Interviewer: A tryptophan sits on one helix of our target, a bacterial plasmid stabilization system protein, at a site that also takes in another helix and neighbouring strands. The binder is a nanobody, numbered sequentially along its chain.

The target is: MKSIIIHEDAEAELWHAVDFYEDKVPGLGLDFEKSIRIALSSVQEAPKRWPKSKNGARRLLLDRFPFAIFYIEYTDFIWVIAFAHTSRKPFYWKKRIF

The starting design is: EVQLVESGGGLVQAGGSLRLFCAASGFRIRLTPMAWLRQAPGKRREWVALIGFLGNTNYADSVKDRFTISRDNAKNTVSLQMNSLKPEDTAIYFCARISNPSRALWGQGTQVTVSS

The two are predicted to dock like this:
Amino acid sequence: MKSIIIHEDAEAELWHAVDFYEDKVPGLGLDFEKSIRIALSSVQEAPKRWPKSKNGARRLLLDRFPFAIFYIEYTDFIWVIAFAHTSRKPFYWKKRIF
Amino acid sequence: EVQLVESGGGLVQAGGSLRLFCAASGFRIRLTPMAWLRQAPGKRREWVALIGFLGNTNYADSVKDRFTISRDNAKNTVSLQMNSLKPEDTAIYFCARISNPSRALWGQGTQVTVSS
């Protein structure tokens, strides 16, 4: 299975969202993080399962939270470029790509 | 500001053990892929151990079953337990954060010297 690498800006988005949910309800941030771990494990198992956008990034929409994971599959690794709230402007992460 | 500081190196006799530490600041290591690399004098830097986003570990064949990478989320540190050390393990050991396929961020390193 290919290694997962997380863009530094996506990492920041992840931890901001975890902190946000934990501040709303104790334990909710942990639930969010668990959903992300499960989703990324599924991406690692089947990286081509989710639809590819015009910019080449694939989008996985979480079940319980209004977030999508954007990632690109390369030959040797999977690059996660965003953990995006569904209300965010489409393709706001575009400049993170090489 | 993102920084990595390695420590725990030193002089040890062959067959001995050392534990290296990497203190991270400016980011949280819990979900971040982290690696140890090493460089002996006059040789290329080589990877040693990797701990992935989901906690999976990988090792270079030369250190497999002797070295163990782990992380301590509470202290925001990554460590490398090195057992059954050999003179061939003598090198500067670097901790690395893997967040960009074009480059990795690493610290200044810690010297490990294994004597016969």
């Amino acid at each position: 299975m290919k290694s997962i690498i997380i863009h530094e800006d996506a990492e920041a988005e992840l931890w901001h969202a975890v902190d946000f949910y934990e501040d709303k309800v104790p334990g909710l941030g942990l639930d969010f993080e668990k959903s992300i771990r499960i989703a990324l494990s599924s991406v690692q198992e089947a990286p081509k399962r989710w639809p590819k956008s015009k910019n080449g990034a694939r989008r996985l929409l979480l079940d319980r939270f209004p977030f999508a994971i954007f990632y690109i599959e390369y030959t040797d690794f999977i690059w996660v470029i965003a953990f995006a709230h569904t209300s965010r402007k489409p393709f706001y992460w575009k400049k993170r790509i090489f | 500001e993102v920084q990595l500081v390695e420590s725990g190196g030193g002089l040890v006799q062959a067959g001995g053990s050392l534990r290296l530490f990497c203190a991270a600041s400016g980011f949280r290591i819990r979900l971040t892929p982290m690696a140890w690399l090493r460089q002996a004098p006059g040789k290329r830097r080589e990877w040693v151990a990797l701990i992935g986003f989901l906690g999976n570990t990988n090792y270079a064949d030369s250190v497999k079953d002797r070295f163990t990478i782990s992380r301590d989320n509470a202290k925001n540190t990554v460590s490398l337990q090195m057992n059954s050390l050999k003179p061939e393990d003598t090198a500067i050991y670097f901790c690395a954060r893997i967040s960009n396929p074009s480059r990795a961020l690493w610290g200044q390193g810690t010297q490990v010297t294994v004597s016969s």

How should I take your answers?

Designer: Every structure and binding effect here is computed, not measured, and may be mistaken. Each candidate is built on the best design so far and compared with it.

Interviewer: The binder's Arg97, in CDR3, forms a salt bridge with the target's Glu11. Is R97N bad news for binding?

Designer: Yes, it's predicted to be bad news, and the model cannot place the binder with confidence. Asparagine is shorter and neutral, so losing the charge pair is the likely cause. Arg97 stays.

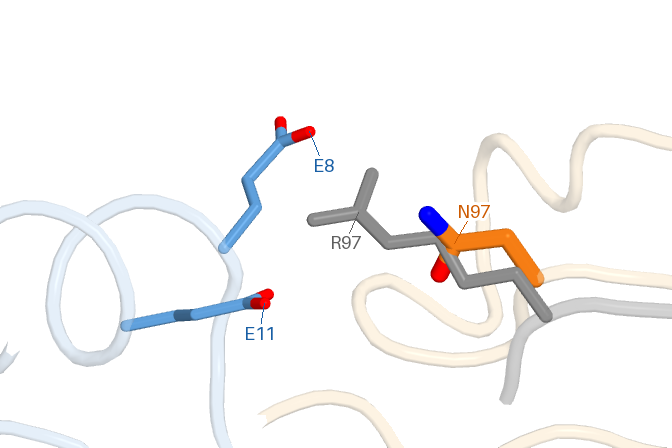
R97N near the target's Glu8 and Glu11, with the old side chain gray, the new one orange and target residues blue. Only one of the repeated predictions is pictured each time, with dashes for its possible hydrogen bonds; the description keeps to bonds found in a majority of the models.

Interviewer: In CDR1, Leu31 rests against the target's Leu14, Trp15 and Arg37. How would you classify the effect of L31F?

Designer: Essentially unchanged, in the prediction. Phenylalanine keeps Leu14 and Trp15 and trades Arg37 for Val18 and Glu33. Elsewhere, backbone hydrogen bonds to the target's Arg37 appear while one to its Trp79 goes. Gains and losses seem to cancel, so leucine remains.

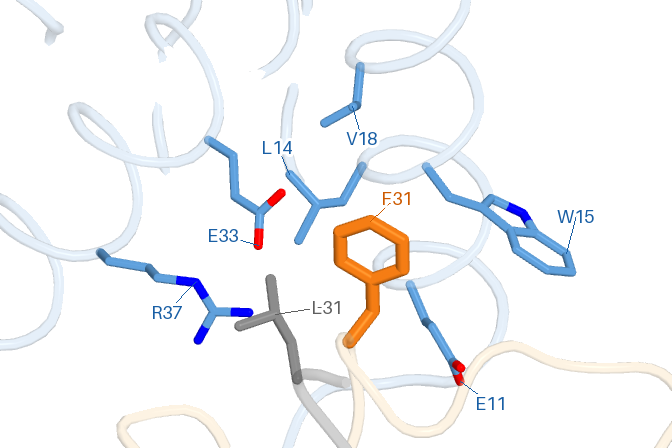
L31F among the target's Leu14, Trp15, Val18, Glu33 and Arg37.

Interviewer: In CDR3, Ser99 makes a backbone hydrogen bond to the target's Trp79, and Asn100 grazes its Ile5. Are S99D and N100D together likely to strengthen binding?

Designer: No, they're expected to weaken it greatly, and no reliable complex emerges. Added negative charge near the target's Glu8 may be unwelcome, but neither substitution can be blamed individually. Both are dropped.

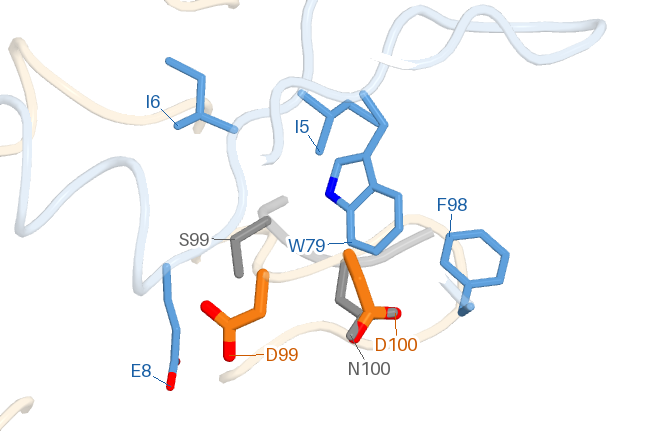
S99D and N100D near the target's Ile5, Glu8 and Trp79.

Interviewer: Pro101, in the same loop, lies against the target's Phe77 and Trp79. Is P101I bad news?

Designer: Yes, very bad news in the model, which finds no dependable binding position. Isoleucine is hydrophobic too, so what matters may be proline's ring, which restrains the backbone and fits snugly on aromatic faces. Proline stays.

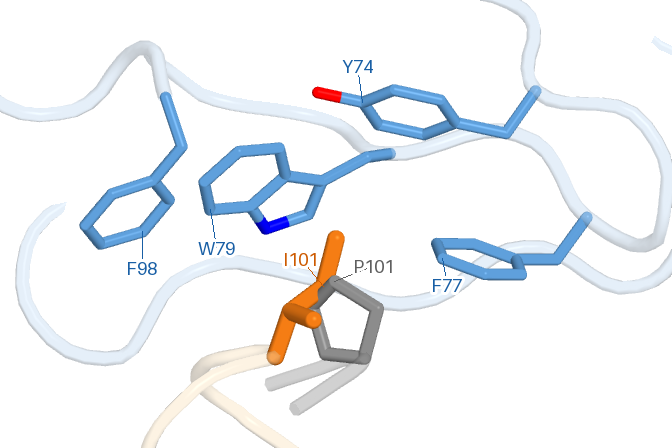
P101I beside the target's Tyr74, Phe77, Trp79 and Phe98.

Interviewer: Phe53, in CDR2, touches the target's Ile4 and Leu40. Does F53M leave binding increased, decreased or unchanged?

Designer: Sharply decreased, by prediction, with the binder's placement uncertain. A long, flexible side chain may fit this patch poorly, though there are no trustworthy contacts to confirm that. Methionine is rejected.

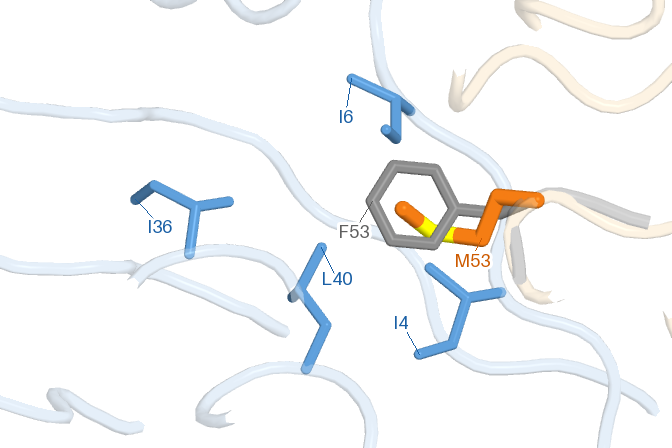
F53M near the target's Ile4, Ile6, Ile36 and Leu40.

Interviewer: Is F53V, replacing that same ring on Ile4 and Leu40, likely to strengthen binding?

Designer: Yes, the prediction is stronger. Valine meets the target's Ile4 and Ile6, and the binder's Leu54 takes over Leu40, although Ser99 loses its bond to the target's Trp79. A compact, branched hydrophobic group probably sits more easily against this strand. This becomes the best design so far.

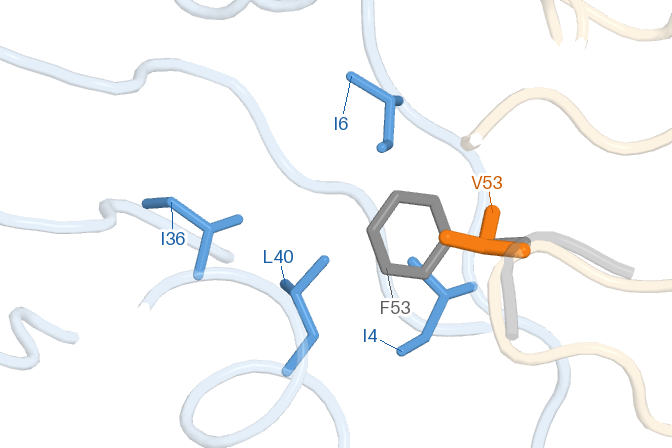
F53V near the target's Ile4, Ile6, Ile36 and Leu40.

Interviewer: Arg28, in CDR1, lies on the target's Trp15 and forms a salt bridge with its Asp19. Is R28L bad news?

Designer: Yes, the computed loss is large, and the model settles on no convincing arrangement. Leucine could cover a tryptophan, but it offers aspartate no charge, which may explain the drop. We keep arginine.

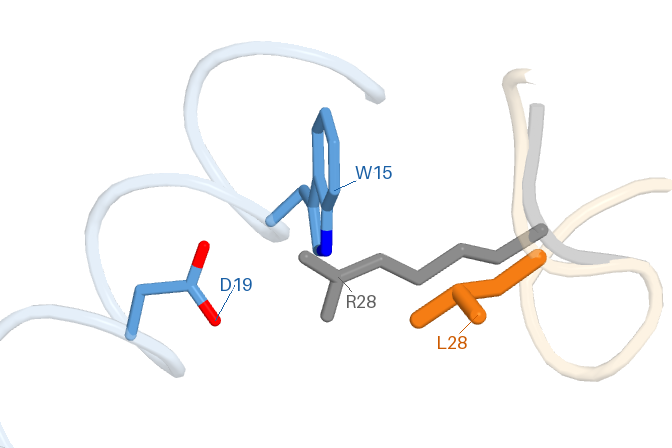
R28L beside the target's Trp15 and Asp19.

Interviewer: How would you classify R28E, which changes the same partner of Trp15 and Asp19?

Designer: Predicted binding is greatly decreased, again without a credible complex. Glutamate would bring negative charge toward the target's Asp19, presumably turning attraction into repulsion. It isn't carried forward.

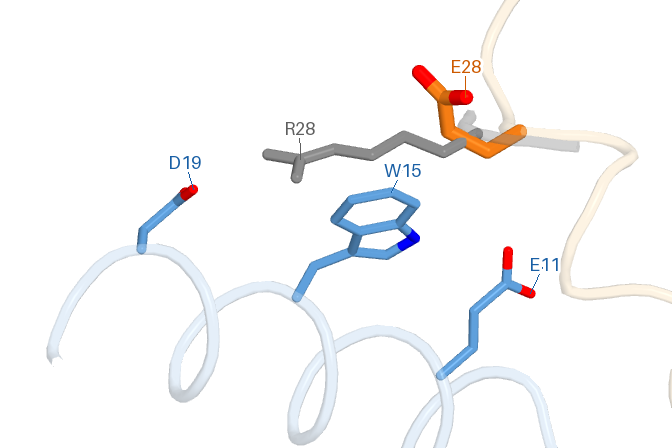
R28E near the target's Glu11, Trp15 and Asp19.

Interviewer: Ser102, in CDR3, touches the target's Phe98. Is S102M likely to strengthen binding?

Designer: No, it's predicted to be about neutral. Methionine only brushes Phe98, so its extra hydrophobic surface apparently goes unused. Serine stays.

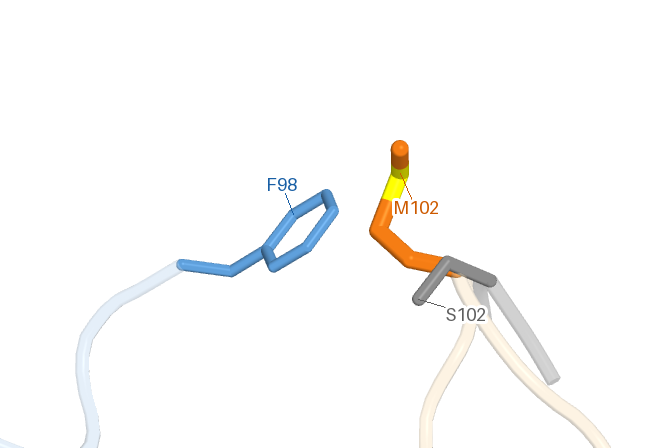
S102M beside the target's Phe98.

Interviewer: Asn56, in CDR2, has no lasting contact with the target. Is N56G bad news?

Designer: No, neither good nor bad in the model. Glycine makes no steady contact either, though the binder's Arg30 gains a backbone hydrogen bond to the target's Arg37. This side chain seems to contribute little, and we retain asparagine.

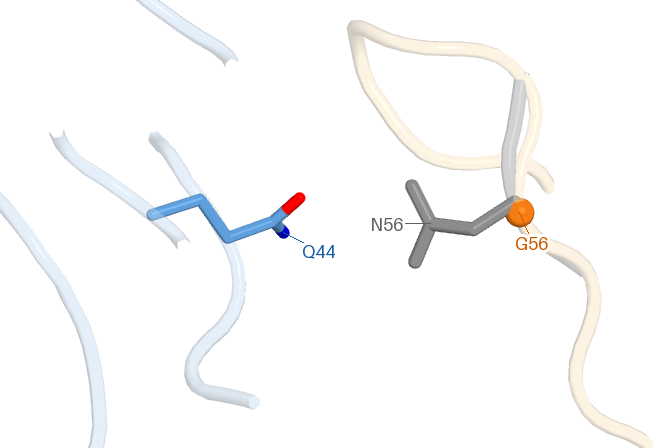
N56G with the target's Gln44.

Interviewer: In the best design so far, Pro101 contacts the target's Ile5, Phe77, Trp79 and Phe98. What class does P101L fall into?

Designer: Decreased, by a wide computed margin, and the binder's position becomes doubtful. Leucine fares like isoleucine, which supports the idea that proline's shape and rigidity matter more than hydrophobicity alone. Pro101 remains.

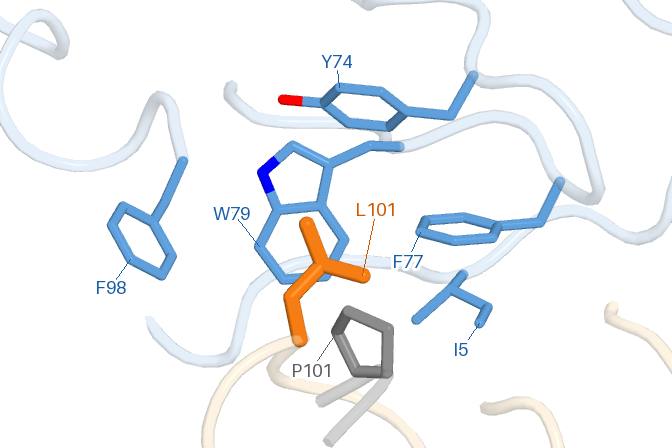
P101L among the target's Ile5, Tyr74, Phe77, Trp79 and Phe98.

Interviewer: Arg30, in CDR1, leans on the target's Trp15 and Glu33, forming a salt bridge with the latter. Is R30S likely to strengthen binding?

Designer: No, it's expected to weaken it. Serine makes only a backbone hydrogen bond to the target's Arg37, while the binder's Leu54 picks up Gln44. That apparently fails to replace the lost packing and charge pair, so Arg30 stays.

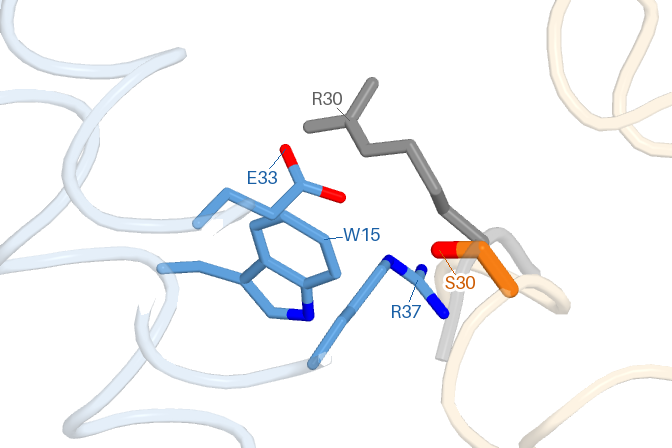
R30S near the target's Trp15, Glu33 and Arg37.

Interviewer: Back to Arg28, with its hold on the target's Trp15 and Asp19. Is R28Q bad news?

Designer: Yes, the predicted penalty is large. Glutamine still lies on Trp15, but the salt bridge is gone. Other contacts shift too, with the binder's Leu31 leaving Arg37 and its Val53 leaving Ile4. Leucine, glutamate and glutamine all lack positive charge, which points to the Asp19 pairing as the reason. Arginine is kept.

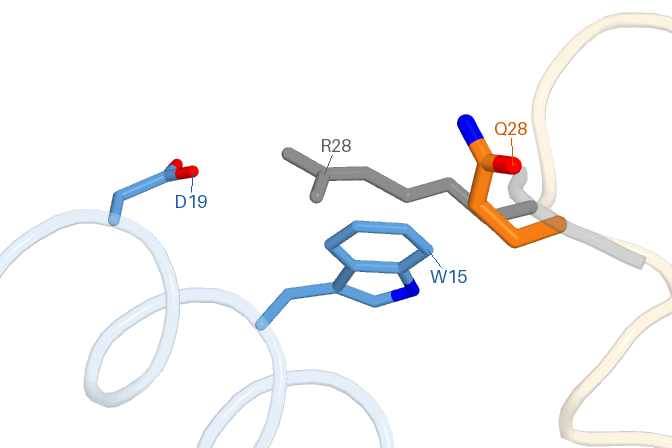
R28Q beside the target's Trp15 and Asp19.

Interviewer: Leu31 still sits against the target's Leu14, Trp15 and Arg37. With L31W, is binding increased, decreased or unchanged?

Designer: Greatly increased, in the prediction. Tryptophan keeps those partners, adds Ile6, Glu33, Ile36 and Leu40, and hydrogen-bonds to Glu33. It seems to fill a hollow between the helices that leucine leaves partly empty. The gain comes even though the binder's Arg30 loses its salt bridge to Glu33 and its Val53 lets go of Ile6. This is now the best design so far.

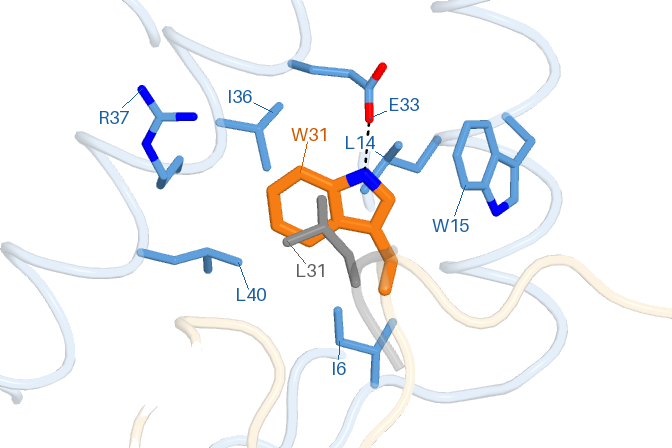
L31W among the target's Ile6, Leu14, Trp15, Glu33, Ile36, Arg37 and Leu40.

Interviewer: So Trp31 spans that hollow from Ile6 to Glu33. Is W31F likely to strengthen binding?

Designer: No, modelled binding weakens. Phenylalanine keeps most of the packing but misses the target's Ile6 and cannot donate the hydrogen bond to Glu33. The binder's Arg30 regains its salt bridge, evidently without making up the difference. Since phenylalanine also only matches leucine earlier, tryptophan's larger ring and NH group probably supply the advantage. Trp31 stays.

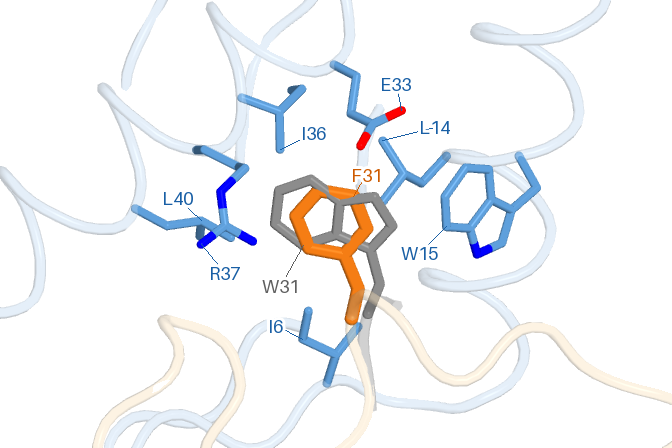
W31F among the target's Ile6, Leu14, Trp15, Glu33, Ile36, Arg37 and Leu40.

Interviewer: Pro33, in CDR1, touches the target's Ile5, while Leu54, in CDR2, lies along its Arg37, Leu40, Ser41 and Gln44. Are P33L and L54W together bad news?

Designer: No, they're predicted to be good news. Leu33 keeps Ile5, and Trp54 covers Arg37 and Leu40 and hydrogen-bonds to Gln44. In CDR3, Ile98 gains the target's Ile5 and Ser99 gains its His7 and Glu8, while Pro101 leaves its Phe98. The new hydrogen bond or the resettled loop could help, but neither substitution can claim the credit alone. Both enter the best design so far.

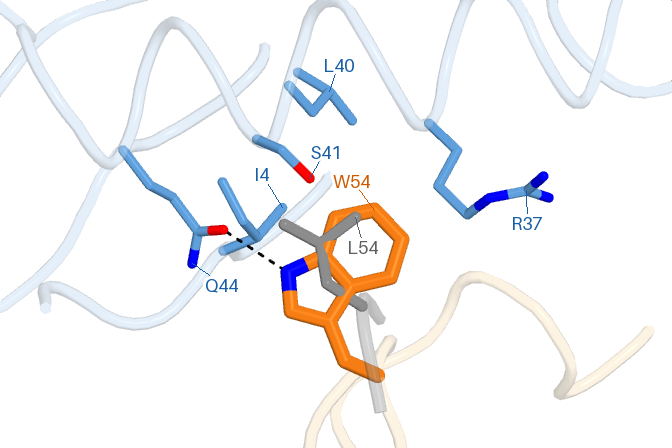
L54W near the target's Arg37, Leu40, Ser41 and Gln44.

Interviewer: Val53 now rests on the target's Ile4. How would you classify V53N?

Designer: Decreased, according to the model. Asparagine barely reaches the target's Ile4 and Ile6, and its polar amide is probably a poor match for those hydrocarbon side chains. Valine stays.

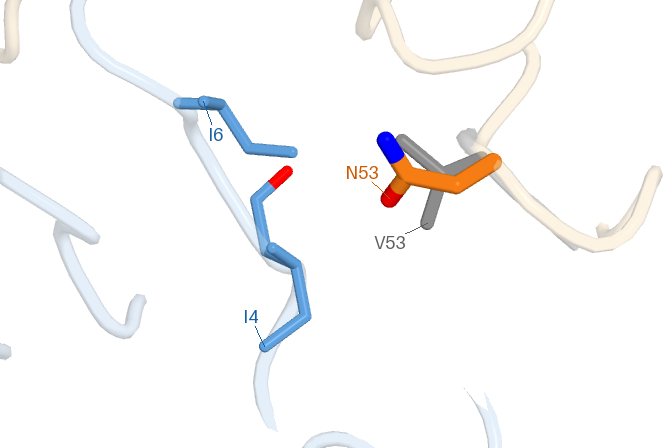
V53N beside the target's Ile4 and Ile6.

Interviewer: Which design comes out best overall?

Designer: The one carrying L31W, P33L, F53V and L54W. It is predicted to bind far better than the start, and its modelled interface is confident.

Its sequence is: EVQLVESGGGLVQAGGSLRLFCAASGFRIRWTLMAWLRQAPGKRREWVALIGVWGNTNYADSVKDRFTISRDNAKNTVSLQMNSLKPEDTAIYFCARISNPSRALWGQGTQVTVSS

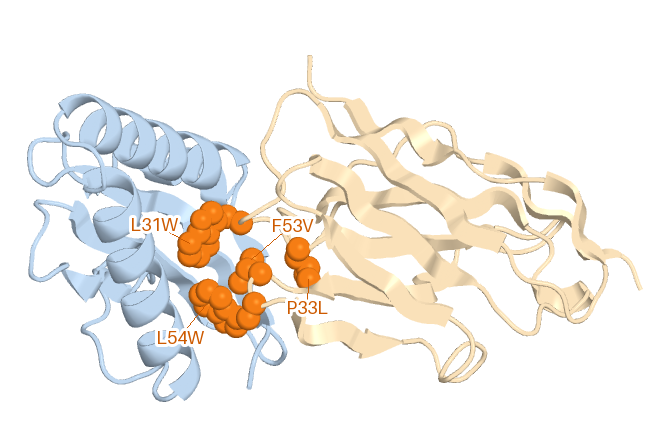
The final complex, with the target pale blue, the binder pale orange and side chains that differ from the start as orange spheres.

Interviewer: What does this target want from a binder?

Designer: The predictions favor a tryptophan at binder position 31, filling the hollow between the target's helices and hydrogen-bonding to Glu33. Around it, they favor arginines: at 28 to pair with the target's Asp19, at 97 to pair with its Glu11, and at 30 to lie on its Trp15.

Along the strands, they favor a compact hydrophobic residue such as valine at binder position 53, against the target's Ile4, and proline at 101, against its Phe77 and Trp79. The binder's Leu33 and Trp54 are favored as a pair. Positions 56 and 102 appear indifferent to the substitutions tried.

They argue against removing those arginines, shrinking Trp31, putting methionine or asparagine at 53, replacing Pro101 with leucine or isoleucine, and placing aspartates at both 99 and 100 beside this acidic part of the target.